# A minibinder against the molybdopterin synthase catalytic subunit

The binder covers a mixed surface on the catalytic subunit of molybdopterin synthase from Pseudomonadota: a helix bearing methionine and lysines, a patch of proline and aromatic rings, and a helix end with exposed backbone beside a neighbouring loop. The 88-residue minibinder meets this surface with its strands and the loops between them.

Target sequence: MDIRVQEAAFDLGTEANGFVARQSRMGAVVTFTGIVRDLDDTDLQAMQIEHYPGMTQKALEKIAQEARDRWTLGDVLIIHRYGKLTPDEVIMMVATAARHRADAFQAAEFLMDFLKSRAPFWKKEVTEKGADWVAARDADEDALTRW

Starting binder sequence: REYDLKDVTVKRATFRDPFGRVITARRFDLDVDPEDNDAVGTATARFSPDAPPIAVEVFMQMNRRTGELQAVATYGGMVYRAISVELA

Here is the predicted structure of the unmutated complex.
């Protein structure tokens, strides 16, 4: 498994191609990419993402191992950035590899539901009016109940 | 004297998010790393005594030299920081 929490940007194409090239006897790869979204009212200047060094890494390693075991994955990749990100920057990616596509899809969705609800990242949206914490979403916790 | 998280049993903790919402957590199930003196695990929490229980992820770190304990809980995409931790 390859689990990285990093400030530096990463190249989606390079990471996705490398992940696929490392697979042996896997028939499916699923990738998901999260991007800083521009707000409808065009007010967003940046997203500030903080993490807990060591603890965030271990949280992601734990959930990635659970996904690997539950869906018998060949491999898992998670890259999540922290720091100041501006609109249209890539925040994170998840990749899963499995023999069959159903496992790869379900595991990727499971990992994303955890990352949205339970991963220890602090997110602030920075606007012309200042910085505000990103509020919790009930739908994200509801999604976890299916797992 | 060294302070080892593996020797600690957490009875109860109270956590607060940046909006002032509070959860009280019990029944901690922690996977302690003795080399880093930190832990990842789960607990059962409530927003009030009458509220339904919720499951939260818990992250803890103890300073080996001072015994200072930092803890956070996550639920619903929000990080709650510990404002009190009661040890058994």
């Amino acid at each position: 498994m390859d689990i990285r929490v990093q400030e530096a940007a990463f190249d989606l194409g390079t990471e996705a191609n490398g992940f696929v090239a490392r697979q042996s006897r896997m028939g499916a790869v699923v990738t998901f990419t999260g991007i800083v979204r521009d707000l409808d009212d065009t007010d967003l200047q940046a997203m500030q993402i903080e993490h807990y060094p060591g603890m965030t890494q271990k949280a992601l390693e734990k959930i990635a191992q659970e996904a690997r075991d539950r869906w018998t994955l060949g491999d898992v990749l998670i890259i999540h950035r922290y720091g100041k990100l501006t609109p249209d920057e890539v925040i994170m990616m998840v990749a899963t590899a499995a023999r069959h596509r159903a496992d790869a899809f379900q595991a990727a969705e499971f990992l994303m539901d955890f990352l949205k609800s339970r991963a220890p990242f602090w997110k602030k949206e920075v606007t012309e009016k200042g910085a505000d914490w990103v509020a919790a979403r009930d739908a994200d916790e509801d999604a976890l109940t299916r797992w | 004297r060294e302070y080892d998280l593996k020797d600690v049993t957490v009875k109860r903790a109270t956590f607060r998010d940046p909006f002032g919402r509070v959860i009280t957590a019990r029944r901690f199930d922690l996977d302690v790393d003795p080399e880093d003196n930190d832990a990842v695990g789960t607990a059962t929490a409530r927003f009030s005594p009458d509220a339904p229980p919720i499951a939260v992820e818990v992250f803890m770190q103890m300073n080996r030299r001072t015994g200072e304990l930092q803890a956070v809980a996550t639920y619903g995409g929000m990080v709650y920081r510990a404002i009190s931790v009661e040890l058994a």

All structures and binding changes here are computed from a model of the interface, not measured. Each trial makes a mutation in the best design so far, and only a predicted improvement is carried forward.

## Around the target's Trp133 and Glu141

F19I changes a binder loop residue whose ring lies against the target's Trp133 and Ala135. Predicted affinity after F19I stands level with that of the starting design, so Phe19 stays. The isoleucine only grazes Trp133, while the target's Ala136 trades contact with binder Met78 for a backbone hydrogen bond to binder Gly76. The ring seems dispensable, or its loss is offset.

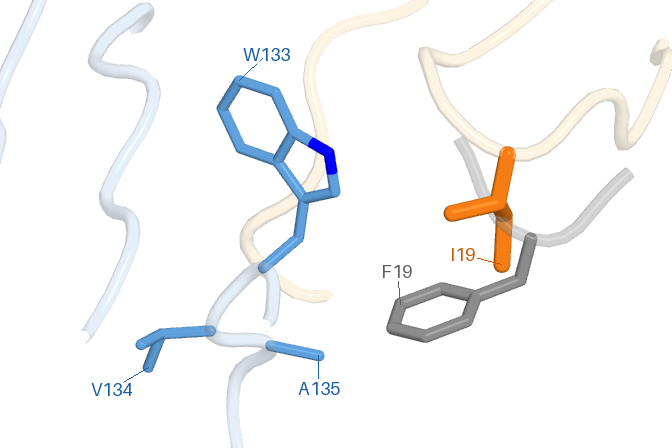
F19I beside target Trp133, Val134 and Ala135, with the old side chain in gray, the new one in orange and target residues in blue. Here and below, any dashes link polar atoms that lie close in one sampled model; the text counts only contacts that most of the models share.

Y75R replaces a tyrosine on binder strand 6 that rests against the target's Glu141. Given Y75R, the model expects improved binding, and this becomes the best design so far. Arg75 keeps the packing and adds a salt bridge to Glu141. That pairing probably outweighs both the nearby positive charge of target Arg118 and the contacts lost at binder Pro18, Val40 and Ala55.

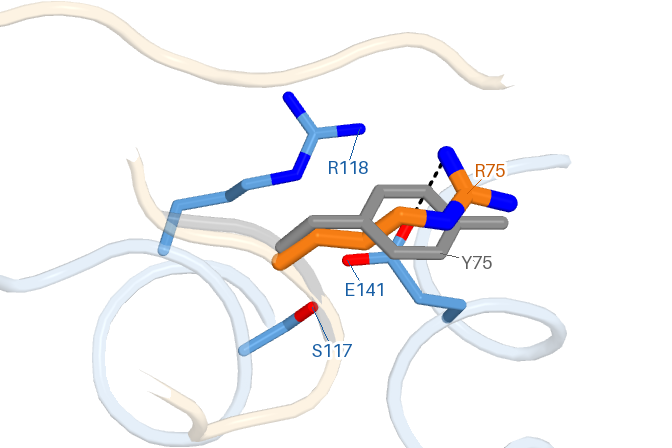
Y75R with target Ser117, Arg118 and Glu141.

## Target Lys58 and the aromatic patch

Binder Asp36, in a loop, lies against the target's Lys58 and forms a salt bridge with it. Swap in D36L and the design ends up a weaker binder in the prediction. Leucine hardly reaches the lysine. Losing the charge pair may contribute, as may leaving a sizeable hydrophobic group with little to cover it.

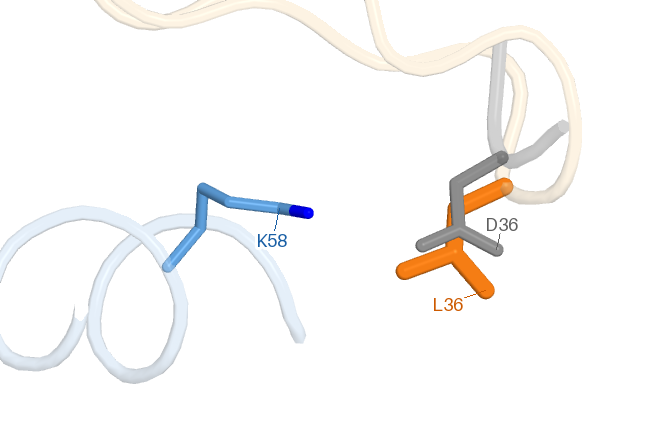
D36L next to target Lys58.

V79I enlarges a valine on binder strand 7 that nestles among the target's Tyr52, Pro120 and Trp122. The predicted result is a decline from the best design so far. Isoleucine keeps those neighbours and also reaches target Phe121, so the contacts alone do not explain the loss. Possibly the site is already snug around valine.

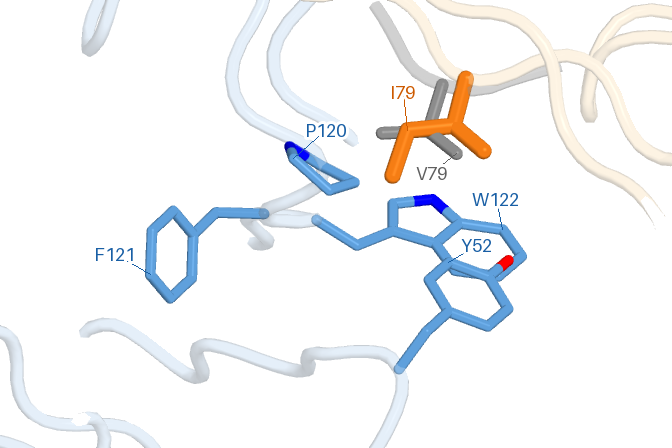
V79I among target Tyr52, Pro120, Phe121 and Trp122.

P18K replaces a binder loop proline that leans on the target's Trp133. Computed affinity after P18K falls below that of the best design so far. The lysine touches target Trp122 as well as Trp133, but a flexible, charged chain may be a poor substitute for a ring that holds the loop in shape.

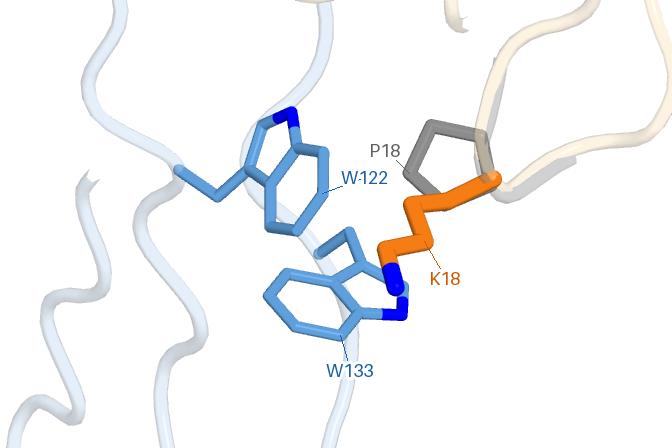
P18K with target Trp122 and Trp133.

## The binder's turn between strands 6 and 7

G77L adds a side chain in the turn, where binder Gly77 makes a backbone-to-backbone hydrogen bond with the target's Ser117. Given G77L, the model expects greatly diminished binding. It cannot place the binder reliably, so there are no new contacts to read. The turn probably needs either glycine's small size or its unusual backbone freedom.

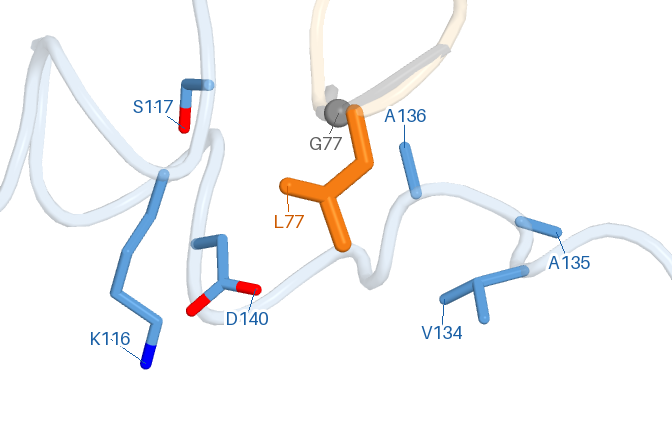
G77L with target Lys116, Ser117, Val134, Ala135, Ala136 and Asp140.

Next door on strand 7, binder Met78 lies across the target's Ala135 and Ala136. Put in M78Y and the design is predicted to bind more weakly. Tyrosine retains only Ala136, and binder Gly76 loses a backbone hydrogen bond to target Arg137. A rigid ring may follow this target loop less well than methionine does.

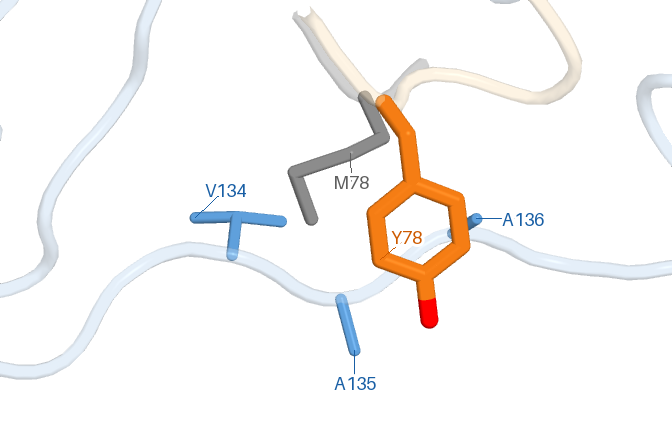
M78Y against target Val134, Ala135 and Ala136.

T74M alters a threonine on binder strand 6 that hydrogen-bonds to the backbone of target Arg118 and fits against that residue and Pro120. The prediction is a steep decline from the best design so far. No trustworthy bound arrangement emerges. Methionine is longer and has no hydroxyl, so it plausibly both forfeits the hydrogen bond and crowds a close approach between the chains.

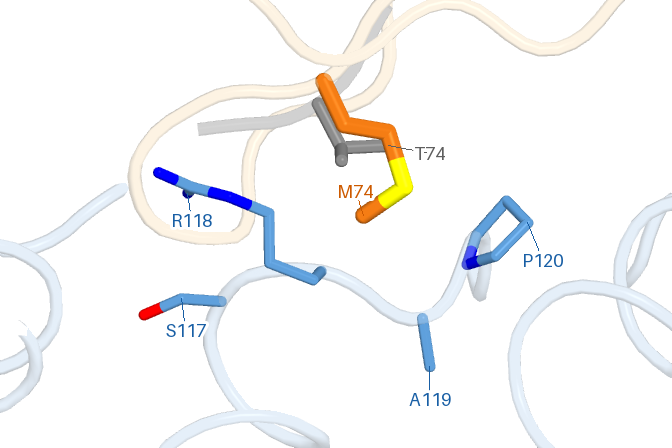
T74M beside target Ser117, Arg118, Ala119 and Pro120.

## The target's helices and flanking loops

D38G removes a side chain on binder strand 4 that touches the target's Lys58 and pairs with its charge. Predicted affinity after D38G is about level with the best design so far, and the mutation is not kept. Glycine makes no persistent target contact, which suggests that this salt bridge is worth little overall, as is common when water competes for the charges.

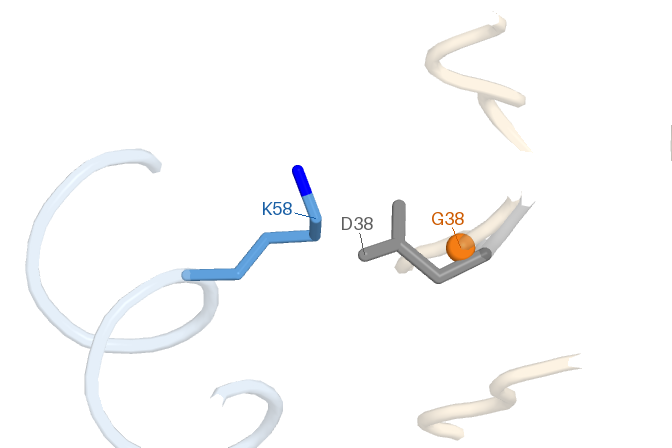
D38G near target Lys58.

M78H puts a histidine where the binder's methionine covers target Ala135 and Ala136. With M78H, the model expects poorer binding. As with tyrosine, the Ala135 contact goes, along with the bond from binder Gly76 to target Arg137. Elsewhere, binder Pro18 gains target Trp122 and binder Glu57 loses target Phe114. The shared losses suggest that position 78 suits a flexible chain better than a ring.

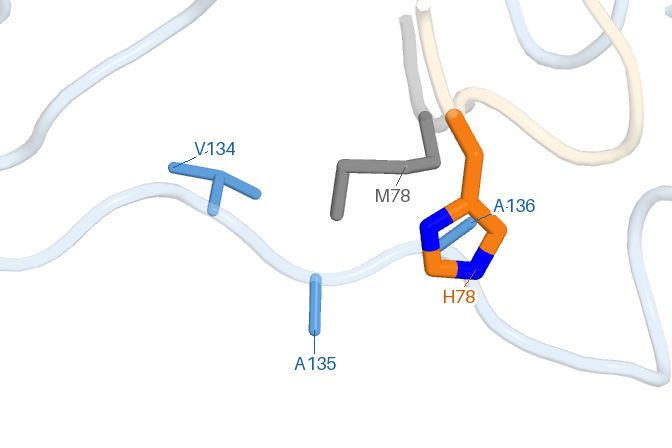
M78H alongside target Val134, Ala135 and Ala136.

Binder Glu57, on strand 5, presses against the target's Phe114 and Arg118 and forms a salt bridge with the arginine. Swap in E57S and the modelled design binds far more strongly, becoming the best design so far. Serine touches and hydrogen-bonds to Arg118, and the backbone of binder Ala55 regains its hydrogen bond to that residue. The shorter side chain likely lets the arginine settle against the strand without the cost of partly burying a carboxylate.

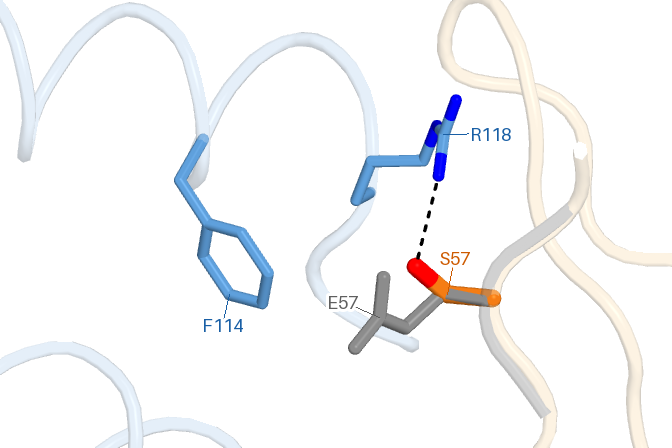
E57S with target Phe114 and Arg118.

## Around the target's Tyr52 and Met55

R81K changes an arginine on binder strand 7 that hydrogen-bonds to target Tyr52 and lies against Trp122. The prediction shows no real departure from the best design so far, so Arg81 remains. Lysine contacts both rings without the hydrogen bond, suggesting that packing can stand in for it.

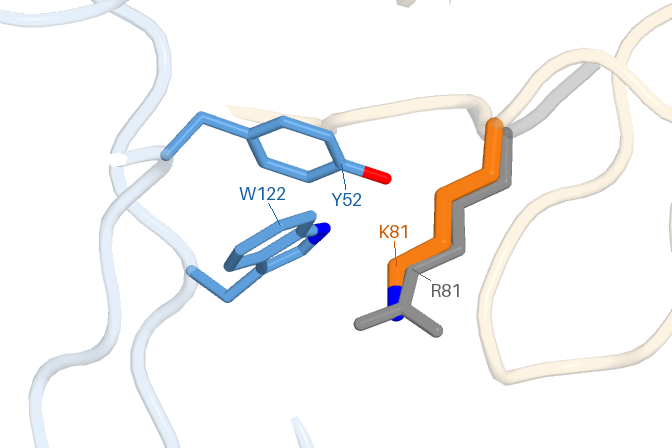
R81K beside target Tyr52 and Trp122.

A71E introduces a charge on binder strand 6, where alanine just brushes the target's Met55. Modelled affinity after A71E stands below that of the best design so far. The glutamate finds no lasting partner on the target. The contacts say little about why, though an uncompensated charge near the interface could be costly.

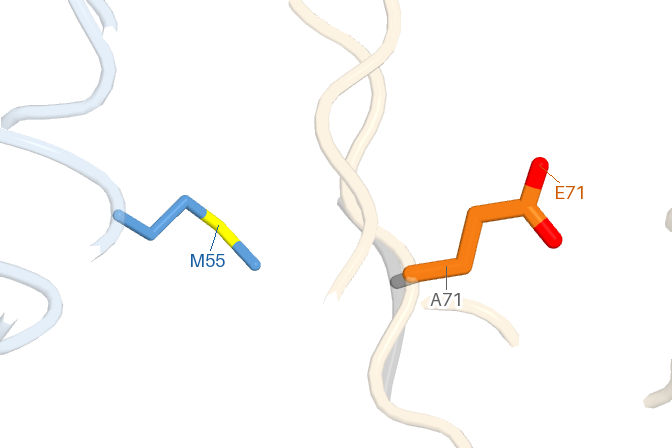
A71E near target Met55.

D38I puts a branched hydrophobic residue in place of the binder's strand 4 aspartate, still paired with target Lys58. Given D38I, the model expects tighter binding, and the mutation is carried forward. Ile38 sits against the target's Gly54, Met55 and Lys58, while binder Asp33 gains packing with Lys58 and binder Gln70 with Met55. Since glycine here changes little, the benefit probably comes from added nonpolar contact rather than removal of the charge.

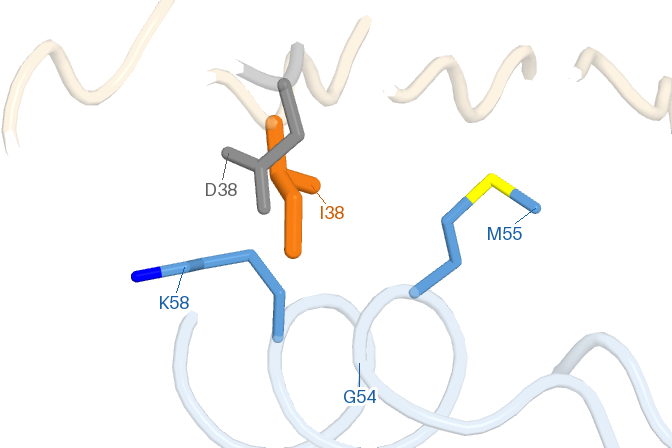
D38I with target Gly54, Met55 and Lys58.

## The target's basic side chains

A55D places an acid on binder strand 5, where the alanine backbone hydrogen-bonds to target Arg118. The computed affinity is essentially unchanged, and Ala55 is retained. Aspartate makes the same backbone bond and no salt bridge, so its side chain apparently adds nothing.

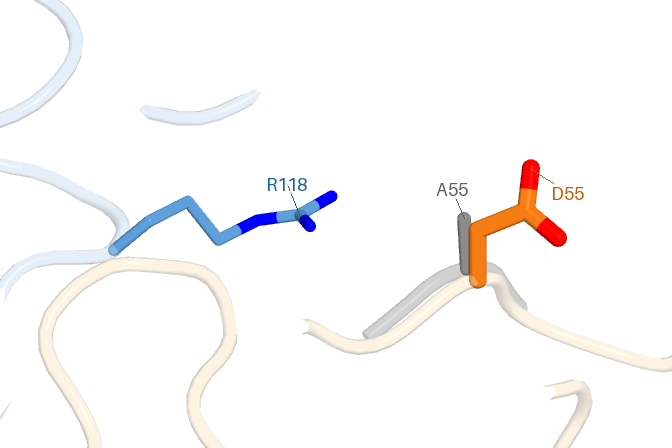
A55D next to target Arg118.

D36A trims the binder loop aspartate that forms a salt bridge with target Lys58. Predicted affinity after D36A roughly matches the best design so far, which keeps Asp36. Alanine scarcely meets the lysine, so the bridge looks dispensable here. The earlier penalty may therefore belong to leucine itself, although the binder has since acquired E57S/D38I and the comparison is imperfect.

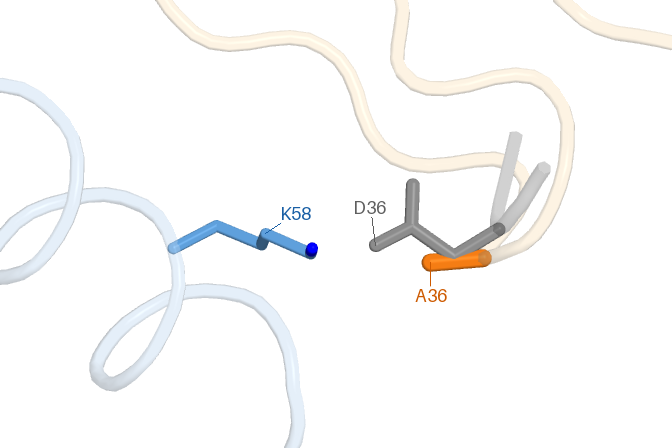
D36A beside target Lys58.

Binder Asp33, on strand 3, has both packing and a salt bridge with target Lys58. Swap in D33W and the design is expected to bind much as before, so the aspartate stays. Tryptophan spreads over the target's Lys58 and Lys62, while binder Val79 loses touch with target Pro120. The gains and losses may simply cancel.

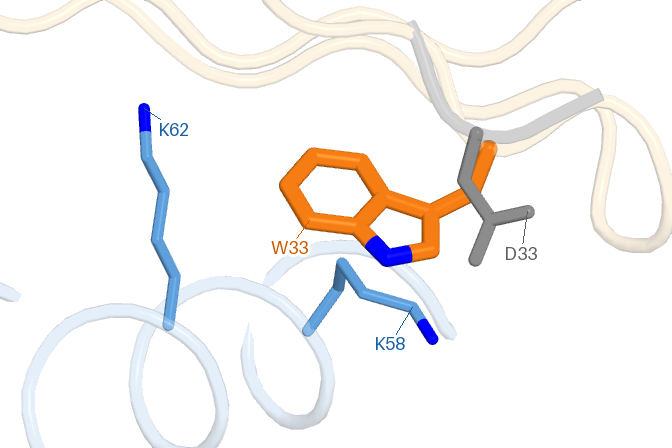
D33W with target Lys58 and Lys62.

## Binder strand 7 at the aromatic patch

R81N shortens the binder arginine that bonds to target Tyr52 and rests on Trp122. The prediction is no appreciable change from the best design so far, and the mutation is set aside. Asparagine touches and hydrogen-bonds to Tyr52 but gives up Trp122, while binder Phe19 picks up target Ala135. Position 81 does not appear to need a positive charge.

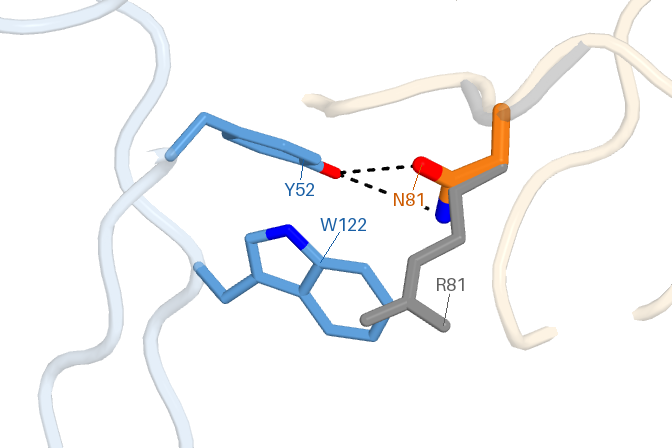
R81N near target Tyr52 and Trp122.

## The whole interface

The best design overall carries D38I/E57S/Y75R. It is predicted to bind far better than the starting design, with a confidently modelled interface.

Final binder sequence: REYDLKDVTVKRATFRDPFGRVITARRFDLDVDPEDNIAVGTATARFSPDAPPIAVSVFMQMNRRTGELQAVATRGGMVYRAISVELA

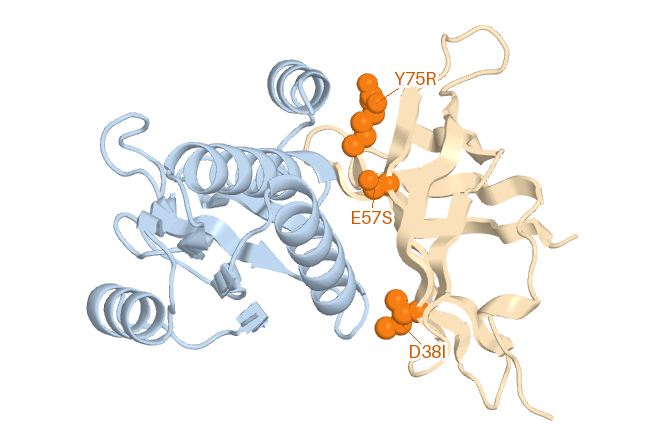
The final complex, with the target in pale blue, the binder in pale orange and side chains that differ from the start as orange spheres.

The predictions favor a close fit around the target's Ser117 and Arg118. On the binder, that means threonine at 74 to bond with the target backbone, glycine at 77 in the turn, and a small polar serine at 57 rather than glutamate. Methionine at 74 and leucine at 77 bring the largest predicted losses. Beside this core, the model prefers binder Arg75 opposite target Glu141, and on the lysine-bearing helix it prefers binder Ile38 against target Gly54, Met55 and Lys58.

Elsewhere on the binder, the predictions favor keeping Pro18, a flexible Met78 and a compact Val79, and avoiding rings at 78, leucine at 36 and glutamate at 71. Positions 19, 33, 55 and 81 tolerate the substitutions tried. Touching more target residues or holding a salt bridge does not by itself improve predicted binding: this surface appears to reward side chains that fit the available space and leave the neighbouring backbone hydrogen bonds free to form.